# Fitting a nanobody to a bacterial PqqD family protein

The site on this bacterial PqqD family protein poses a mixed chemical problem: a strand rich in aromatic residues lies beside a helical surface carrying both hydrophobic and charged groups. A binder that covers such a surface must compensate for the water it strips from every polar atom.

Target sequence: MKAQEAVVFTDLDDGSAVLLHLDNKFYYSLNESGSFMWQLIEKNDGAMSKEKLVEALCEQFDVSPDQAQSDVSEFIEDLTREGLISVKSDS

Starting binder, a 116-residue nanobody: QVQLVESGGGLVRTGGSLRLSCAASGSTDGYLIFKWYRQAPGLQREWIATIFSFQLIGYASSVEGRFTGSRENEETVYLYLNNLEPEDTAVYYCEVLVVEEGKSYWGQGTQVTVSS

Computed backbone of the complex, before any changes:
Amino acid sequence: MKAQEAVVFTDLDDGSAVLLHLDNKFYYSLNESGSFMWQLIEKNDGAMSKEKLVEALCEQFDVSPDQAQSDVSEFIEDLTREGLISVKSDS
Amino acid sequence: QVQLVESGGGLVRTGGSLRLSCAASGSTDGYLIFKWYRQAPGLQREWIATIFSFQLIGYASSVEGRFTGSRENEETVYLYLNNLEPEDTAVYYCEVLVVEEGKSYWGQGTQVTVSS
């Protein structure tokens, strides 16, 4: 999965973040775990997978694997629906 | 059947704040996505925010930085309206999309009036 180029990430010092979609000018707030996942997606430039996100979330946060799996799935579906990521990464 | 109850509207002075709430009842198992809209007199209904999961909340550019959504639990969300201006006067509506059904349900709206 790959972050869309038109999306600008801004860290908000309290662990949360904001995404701004430059084409439609919608903005999105992310909590701490959402910011963490977004940064992993952006850093890995298309190499990130749901399975890797679940592992990372469990390692970084005090969350059960079942809850992490549900949270990651919903997050990725929501990001895809909003046009913030593309599911098929570059090679 | 899902039923929505909006509350928290009222009369407030310019620069004031309100918290709107939207509570769903009778919901089925599944993922609920909440959306906030408003309709000023003589205008079309305007989307202002979508509250997804706890990790993501989307906003229209017209309300950037002044309105903040939050999700208390699977059935209840809030919309915090800050630095209100007379142009924010409208009936505010909540919609819930039940993802597994592919259907939306609407509340009756709550009036927000901002005086000069």
């Amino acid at each position: 999965m790959k972050a869309q180029e038109a999306v600008v990430f801004t860290d908000l010092d309290d662990g949360s973040a904001v995404l701004l979609h430059l084409d439609n000018k919608f903005y999105y707030s992310l909590n701490e775990s959402g910011s963490f996942m977004w940064q992993l997606i952006e850093k890995n430039d298309g190499a990130m997978s749901k399975e890797k996100l679940v592992e990372a979330l469990c390692e970084q946060f005090d969350v059960s694997p079942d809850q992490a799996q549900s949270d990651v799935s919903e997050f990725i579906e929501d990001l895809t629906r909003e046009g913030l990521i593309s599911v098929k990464s570059d090679s | 059947q899902v039923q929505l109850v909006e509350s928290g509207g009222g009369l407030v002075r310019t620069g004031g704040s309100l918290r709107l709430s939207c509570a769903a009842s009778g919901s089925t198992d599944g993922y609920l996505i909440f959306k906030w809209y408003r309709q000023a007199p003589g205008l079309q209904r305007e989307w202002i925010a979508t509250i997804f999961s706890f990790q993501l909340i989307g906003y229209a550019s017209s309300v950037e930085g002044r309105f903040t959504g939050s999700r208390e639990n699977e059935e209840t969300v809030y919309l915090y309206l800050n630095n209100l201006e007379p142009e924010d006067t409208a009936v505010y509506y909540c919609e819930v999309l039940v993802v597994e059904e592919g259907k939306s349900y609407w509340g009756q709206g709550t009036q927000v009036t901002v005086s000069s």

Every structure and every effect on binding described here is a computational prediction, not a measurement. Each variant is made from the best design so far, called the reference, and compared with it. Numbering is sequential along each chain and follows no antibody scheme.

## F to N at position 52

This mutation replaces an aromatic ring in the binder's CDR2 loop with a small amide. The starting design has no reliable pose, so the contacts of F52 are unknown. The predicted interface is worse than that of the reference. The variant cannot be placed reliably either, leaving no contacts to explain the loss.

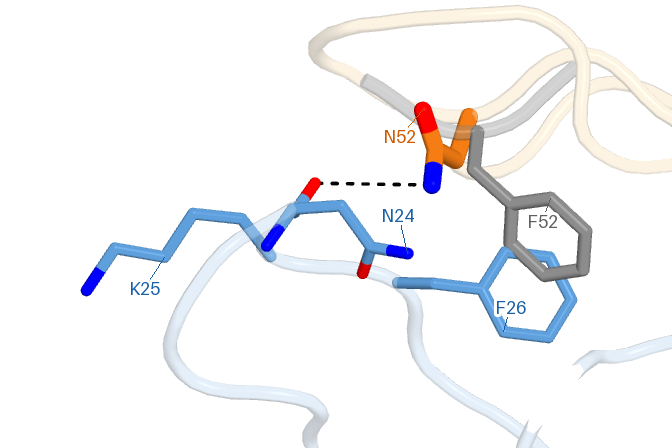
F to N at position 52, with the old binder laid onto the new pose, shows the old side chain in gray, the new in orange and target N24, K25 and F26 in blue. Each close-up shows one of several predicted models, with close polar atoms joined by dashes; only those that persist from model to model count as bonds in the text.

## F to V at position 52

The same ring, its partners still unknown, becomes a small, branched hydrophobic group. The variant is predicted to engage the target less strongly than the reference. Its pose is also uncertain, but the two results hint that hydrophobicity alone cannot replace the ring.

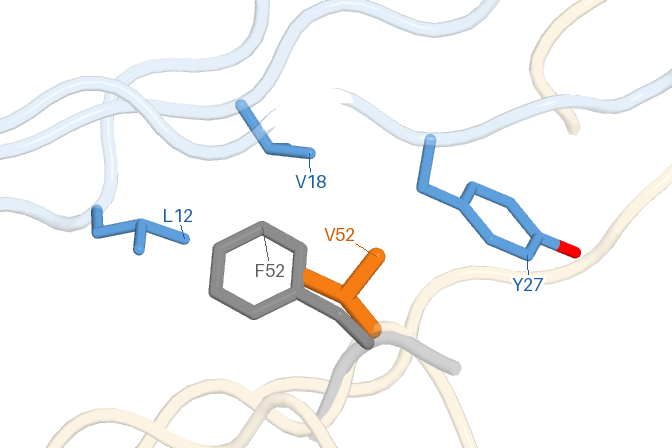
F to V at position 52 is shown with target L12, V18 and Y27, the old binder laid onto the new pose.

## L to Q at position 56 and Y to G at position 59

Two CDR2 residues with unknown contacts change together, one becoming polar and the other losing its side chain. The computed effect on binding is essentially nothing. With no trustworthy pose before or after, this says little about either position, and neither mutation is kept.

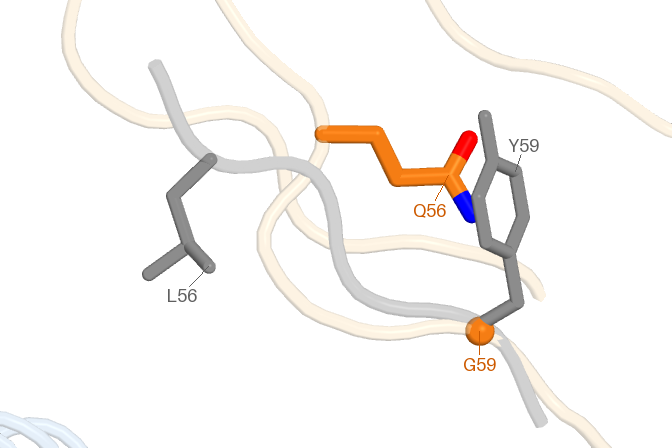
L to Q at position 56 and Y to G at position 59 are shown with the old binder laid onto the new pose and no target residue close enough to draw.

## Q to I at position 55

A polar CDR2 glutamine, again without assignable contacts, becomes isoleucine. The mutation greatly strengthens predicted binding, and this variant becomes the reference.

A credible pose now appears. The binder's I55 forms a backbone-to-backbone hydrogen bond with target N31 and rests against target N31, D71 and F75. A hydrophobic side chain beside F75 probably anchors the loop where its backbone can pair with the target's.

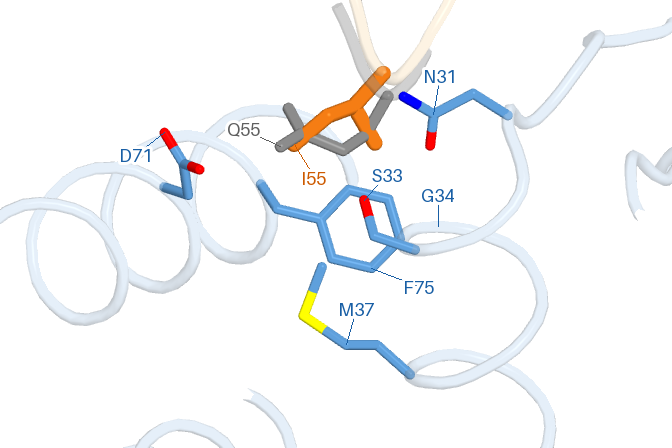
Q to I at position 55 is shown among target N31, M37, D71 and F75.

## Y to L at position 59

The binder's Y59, here changed to leucine, lies against target Y27, and their backbones share a hydrogen bond. The modelled interface is far worse than the reference's, and the pose becomes uncertain. Leucine could make the same backbone bond, so the likely loss is the contact between the two rings.

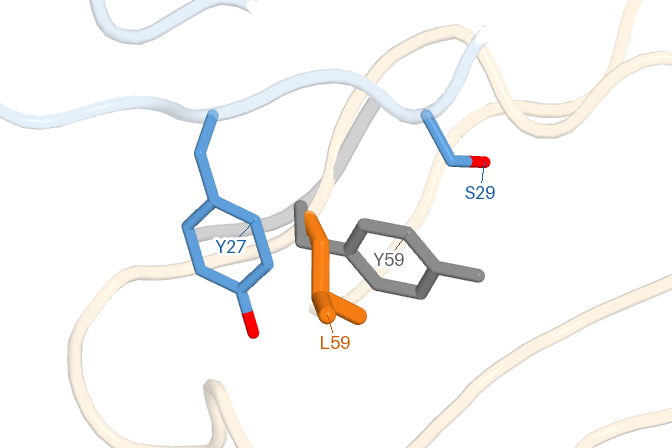
Y to L at position 59 is laid onto the reference pose beside target Y27 and S29.

## L to M at position 56

The binder's L56, which touches target Y28 and L79, becomes methionine. This variant is expected to engage the target more strongly, and it becomes the reference, carrying I55 and M56.

Methionine keeps both contacts and adds target L30, F75 and D78. Its longer, unbranched chain seems to reach further into the largely hydrophobic space between strand and helix.

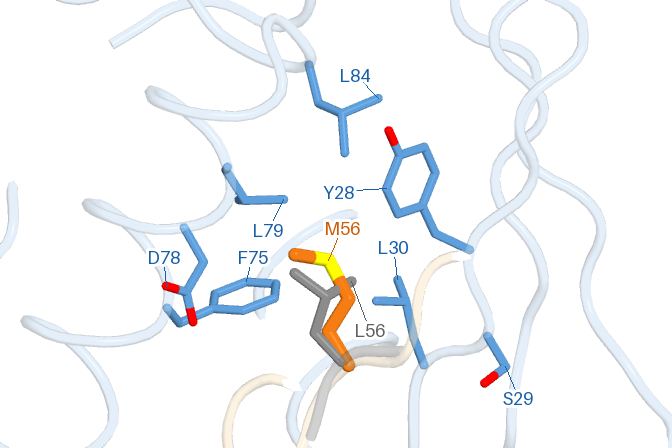
L to M at position 56 is shown among target Y28, L30, F75, D78 and L79.

## Y to K at position 59

Lysine replaces the binder tyrosine that pairs with target Y27. The predicted effect is a large reduction in binding, and no dependable pose remains. A flexible, charged chain is probably a poor substitute for a flat aromatic surface.

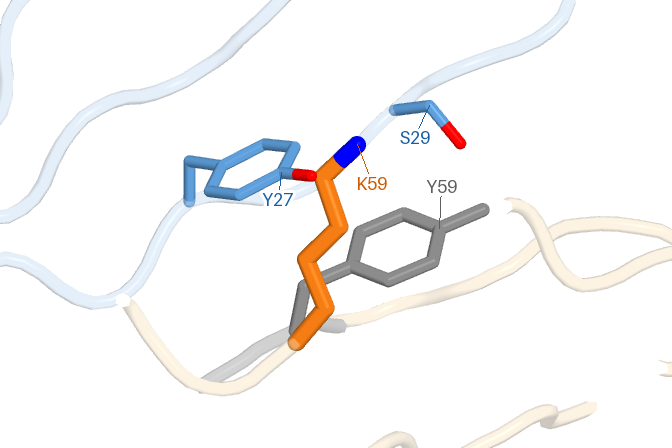
Y to K at position 59 is laid onto the reference pose beside target Y27 and S29.

## I to L at position 33

In CDR1, I33 only grazes target D78 and R81, and here it becomes its isomer leucine. The mutation weakens predicted binding. L33 retains just a faint contact with R81. Such marginal contacts do not explain the result well, though the altered branching may affect the binder's own packing.

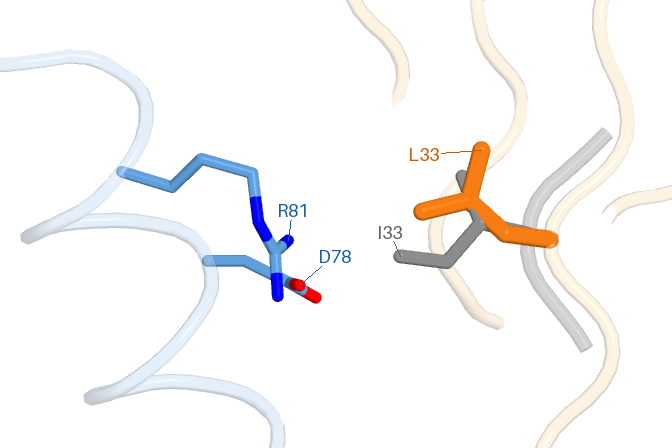
I to L at position 33 is shown near target D78 and R81.

## I to L at position 55 and Y to W at position 59

Leucine replaces the binder's I55, which meets target N31, D71 and F75, while tryptophan replaces Y59, the partner of target Y27. The computed interface is far worse than that of the reference.

Both backbone bonds survive. L55 still touches target D71 and F75 but trades packing against N31 for S33 and M37. W59 stays on target Y27 and adds a hydrogen bond to target S29, while binder S61 loses contact with target K25. The new shapes may shift how the binder sits, but neither mutation can be blamed alone. Extra contacts need not mean a better fit.

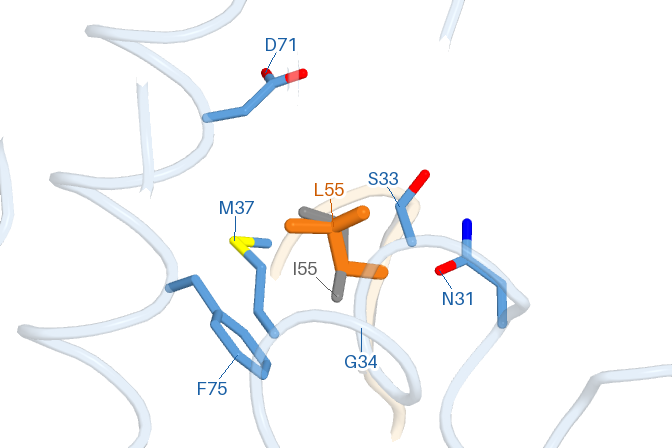
I to L at position 55 is shown among target N31, S33, M37, D71 and F75.

## Y to Q at position 59

Glutamine takes the place of the binder ring lying on target Y27. The variant is predicted to engage the target far less strongly than the reference, and its placement is unreliable. A side chain that can hydrogen bond is apparently not enough here.

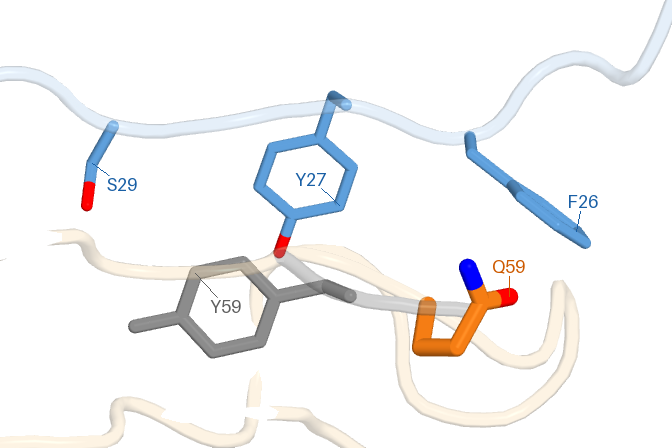
Y to Q at position 59 is laid onto the reference pose near target F26, Y27 and S29.

## Y to P at position 59

The same tyrosine, with its packing and backbone bond to target Y27, becomes proline. The modelled effect is to reduce binding sharply, with no settled pose. Proline lacks both the aromatic ring and a backbone NH, and its restricted geometry probably disturbs strand pairing too.

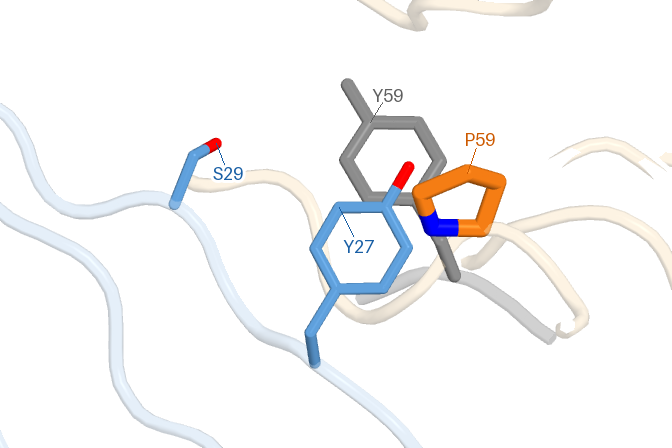
Y to P at position 59 is laid onto the reference pose beside target Y27 and S29.

## S to R at position 53

The small CDR2 residue S53, which brushes target E74 and D78, becomes positively charged arginine. The mutation greatly weakens predicted binding and leaves the pose in doubt. Although the nearby acids offer complementary charge, there may be no room for so large a side chain at this point in the loop.

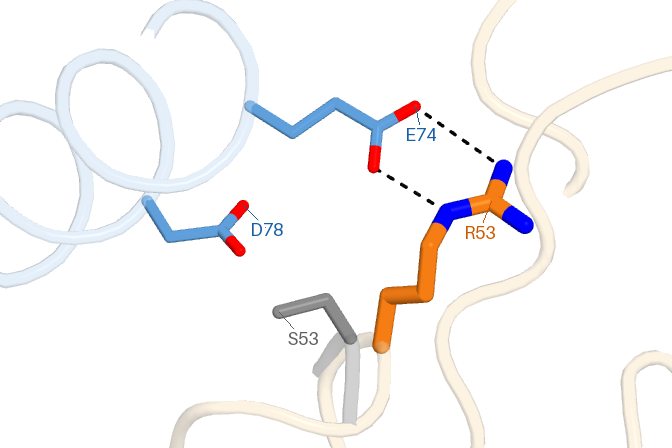
S to R at position 53 is shown with target E74 and D78.

## F to W at position 52

In the current reference, binder F52 sits against target Y28, D78 and E82, and tryptophan enlarges its ring. The predicted interface is far worse, with no convincing pose. The indole may be too bulky. Together with the asparagine and valine results in the starting design, this suggests a space suited to phenylalanine.

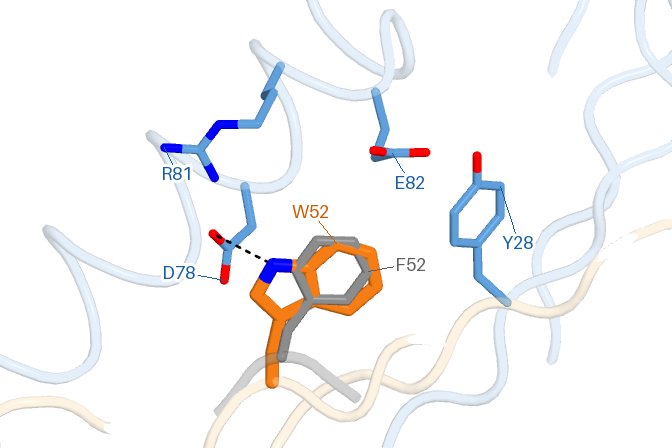
F to W at position 52 is shown with target Y28, D78, R81 and E82.

## M to H at position 56

Histidine replaces binder M56, which nestles among target Y28, L30, F75, D78 and L79. The variant is expected to engage the target much less strongly than the reference, and it cannot be placed with confidence. A rigid, polar ring probably fits poorly where leucine and methionine are accommodated.

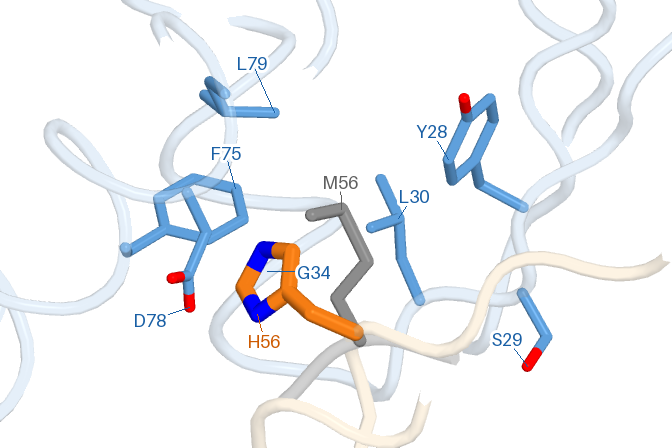
M to H at position 56 is laid onto the reference pose among target Y28, L30, F75, D78 and L79.

## Y to R at position 31 and I to V at position 57

In CDR1, Y31 contacts target E74 and D78 and hydrogen bonds to the latter. In CDR2, I57 pairs its backbone with that of target S29. Changing them to arginine and valine improves predicted binding greatly, and both mutations join I55 and M56 in the reference.

R31 lies against target E74 and forms salt bridges with E74, E77 and D78, although it also approaches the target's positive R81. V57 keeps the backbone bond, and binder M56 loses its contact with target F75. Charge pairing is the likeliest source of the gain, but this variant cannot separate the two mutations.

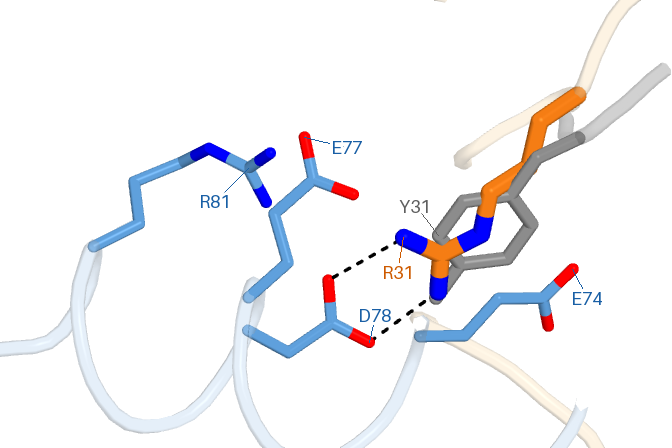
Y to R at position 31 is shown with target E74, E77, D78 and R81.

## F to Y at position 54

This mutation adds a hydroxyl to the CDR2 residue F54, whose backbone hydrogen bonds to target N31. It leaves predicted binding about as it is, so the reference stays. Y54 makes the same bond, and an interaction through the backbone is presumably indifferent to the extra hydroxyl.

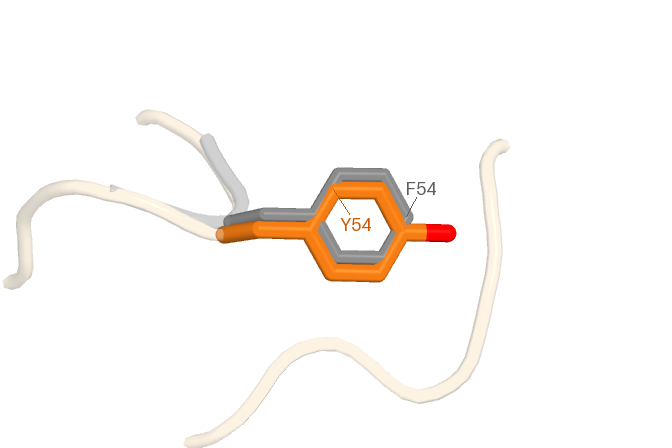
F to Y at position 54 is shown with no target residue close enough to draw.

## R to V at position 31

Valine replaces the binder arginine that bridges to target E74, E77 and D78. The computed interface is far worse than the reference's. V31 only skims E74, and the salt bridges are gone. Because V57 is still present, this comparison supports a substantial role for arginine itself.

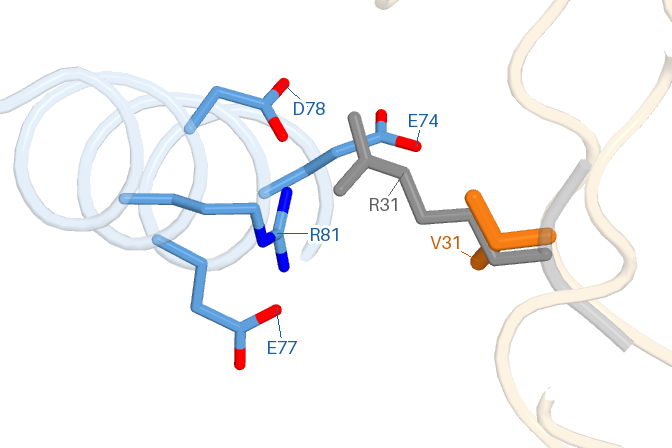
R to V at position 31 is shown with target E74, E77, D78 and R81.

## R to A at position 31

The same salt-bridging arginine is cut back to alanine. This variant is predicted to engage the target far less strongly than the reference. A31 scarcely reaches target E74. Since unbranched alanine suffers as valine does, the likely cause is the loss of reach and positive charge.

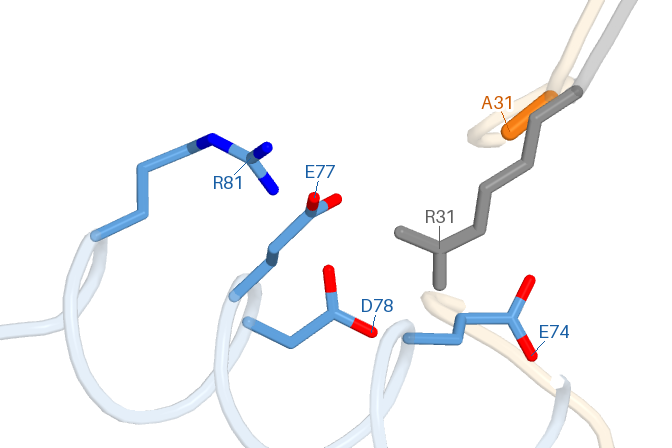
R to A at position 31 is shown with target E74, E77, D78 and R81.

## The resulting design

The best design overall carries Y to R at position 31, Q to I at position 55, L to M at position 56 and I to V at position 57. Its predicted binding is far better than that of the starting design, and its interface is modelled with confidence.

Final sequence: QVQLVESGGGLVRTGGSLRLSCAASGSTDGRLIFKWYRQAPGLQREWIATIFSFIMVGYASSVEGRFTGSRENEETVYLYLNNLEPEDTAVYYCEVLVVEEGKSYWGQGTQVTVSS

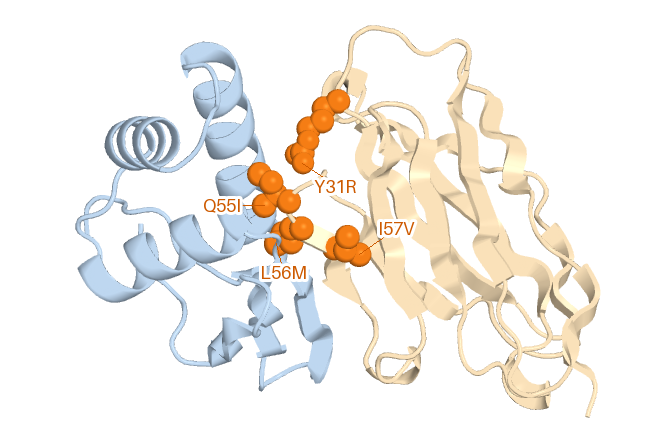
The whole final complex shows the target in pale blue and the binder in pale orange, with side chains that differ from the start as orange spheres.

## What this target wants from a binder

The predictions favor a CDR2 that runs along the target's strand and adjoining loop, with binder positions 55, 57 and 59 bonding backbone to backbone with target N31, S29 and Y27. The favored side chains are isoleucine at 55 against target F75, flexible methionine at 56 among target Y28, L30 and L79, phenylalanine at 52 against target Y28, and tyrosine at 59 on target Y27. Position 54 accepts phenylalanine or tyrosine. The binder's framework residues W47, S61, V63 and G65 add contacts along target K25 to Y27, though no variant tests them.

On the acidic helix, the predictions favor a long, positive side chain at binder position 31, where arginine reaches target E74, E77 and D78. Placement matters, since arginine at 53 is strongly disfavored despite the nearby acids. The predictions also argue against short, uncharged residues at 31, leucine at 33, smaller or larger replacements at 52, histidine at 56, nonaromatic residues at 59, and leucine at 55 combined with tryptophan at 59.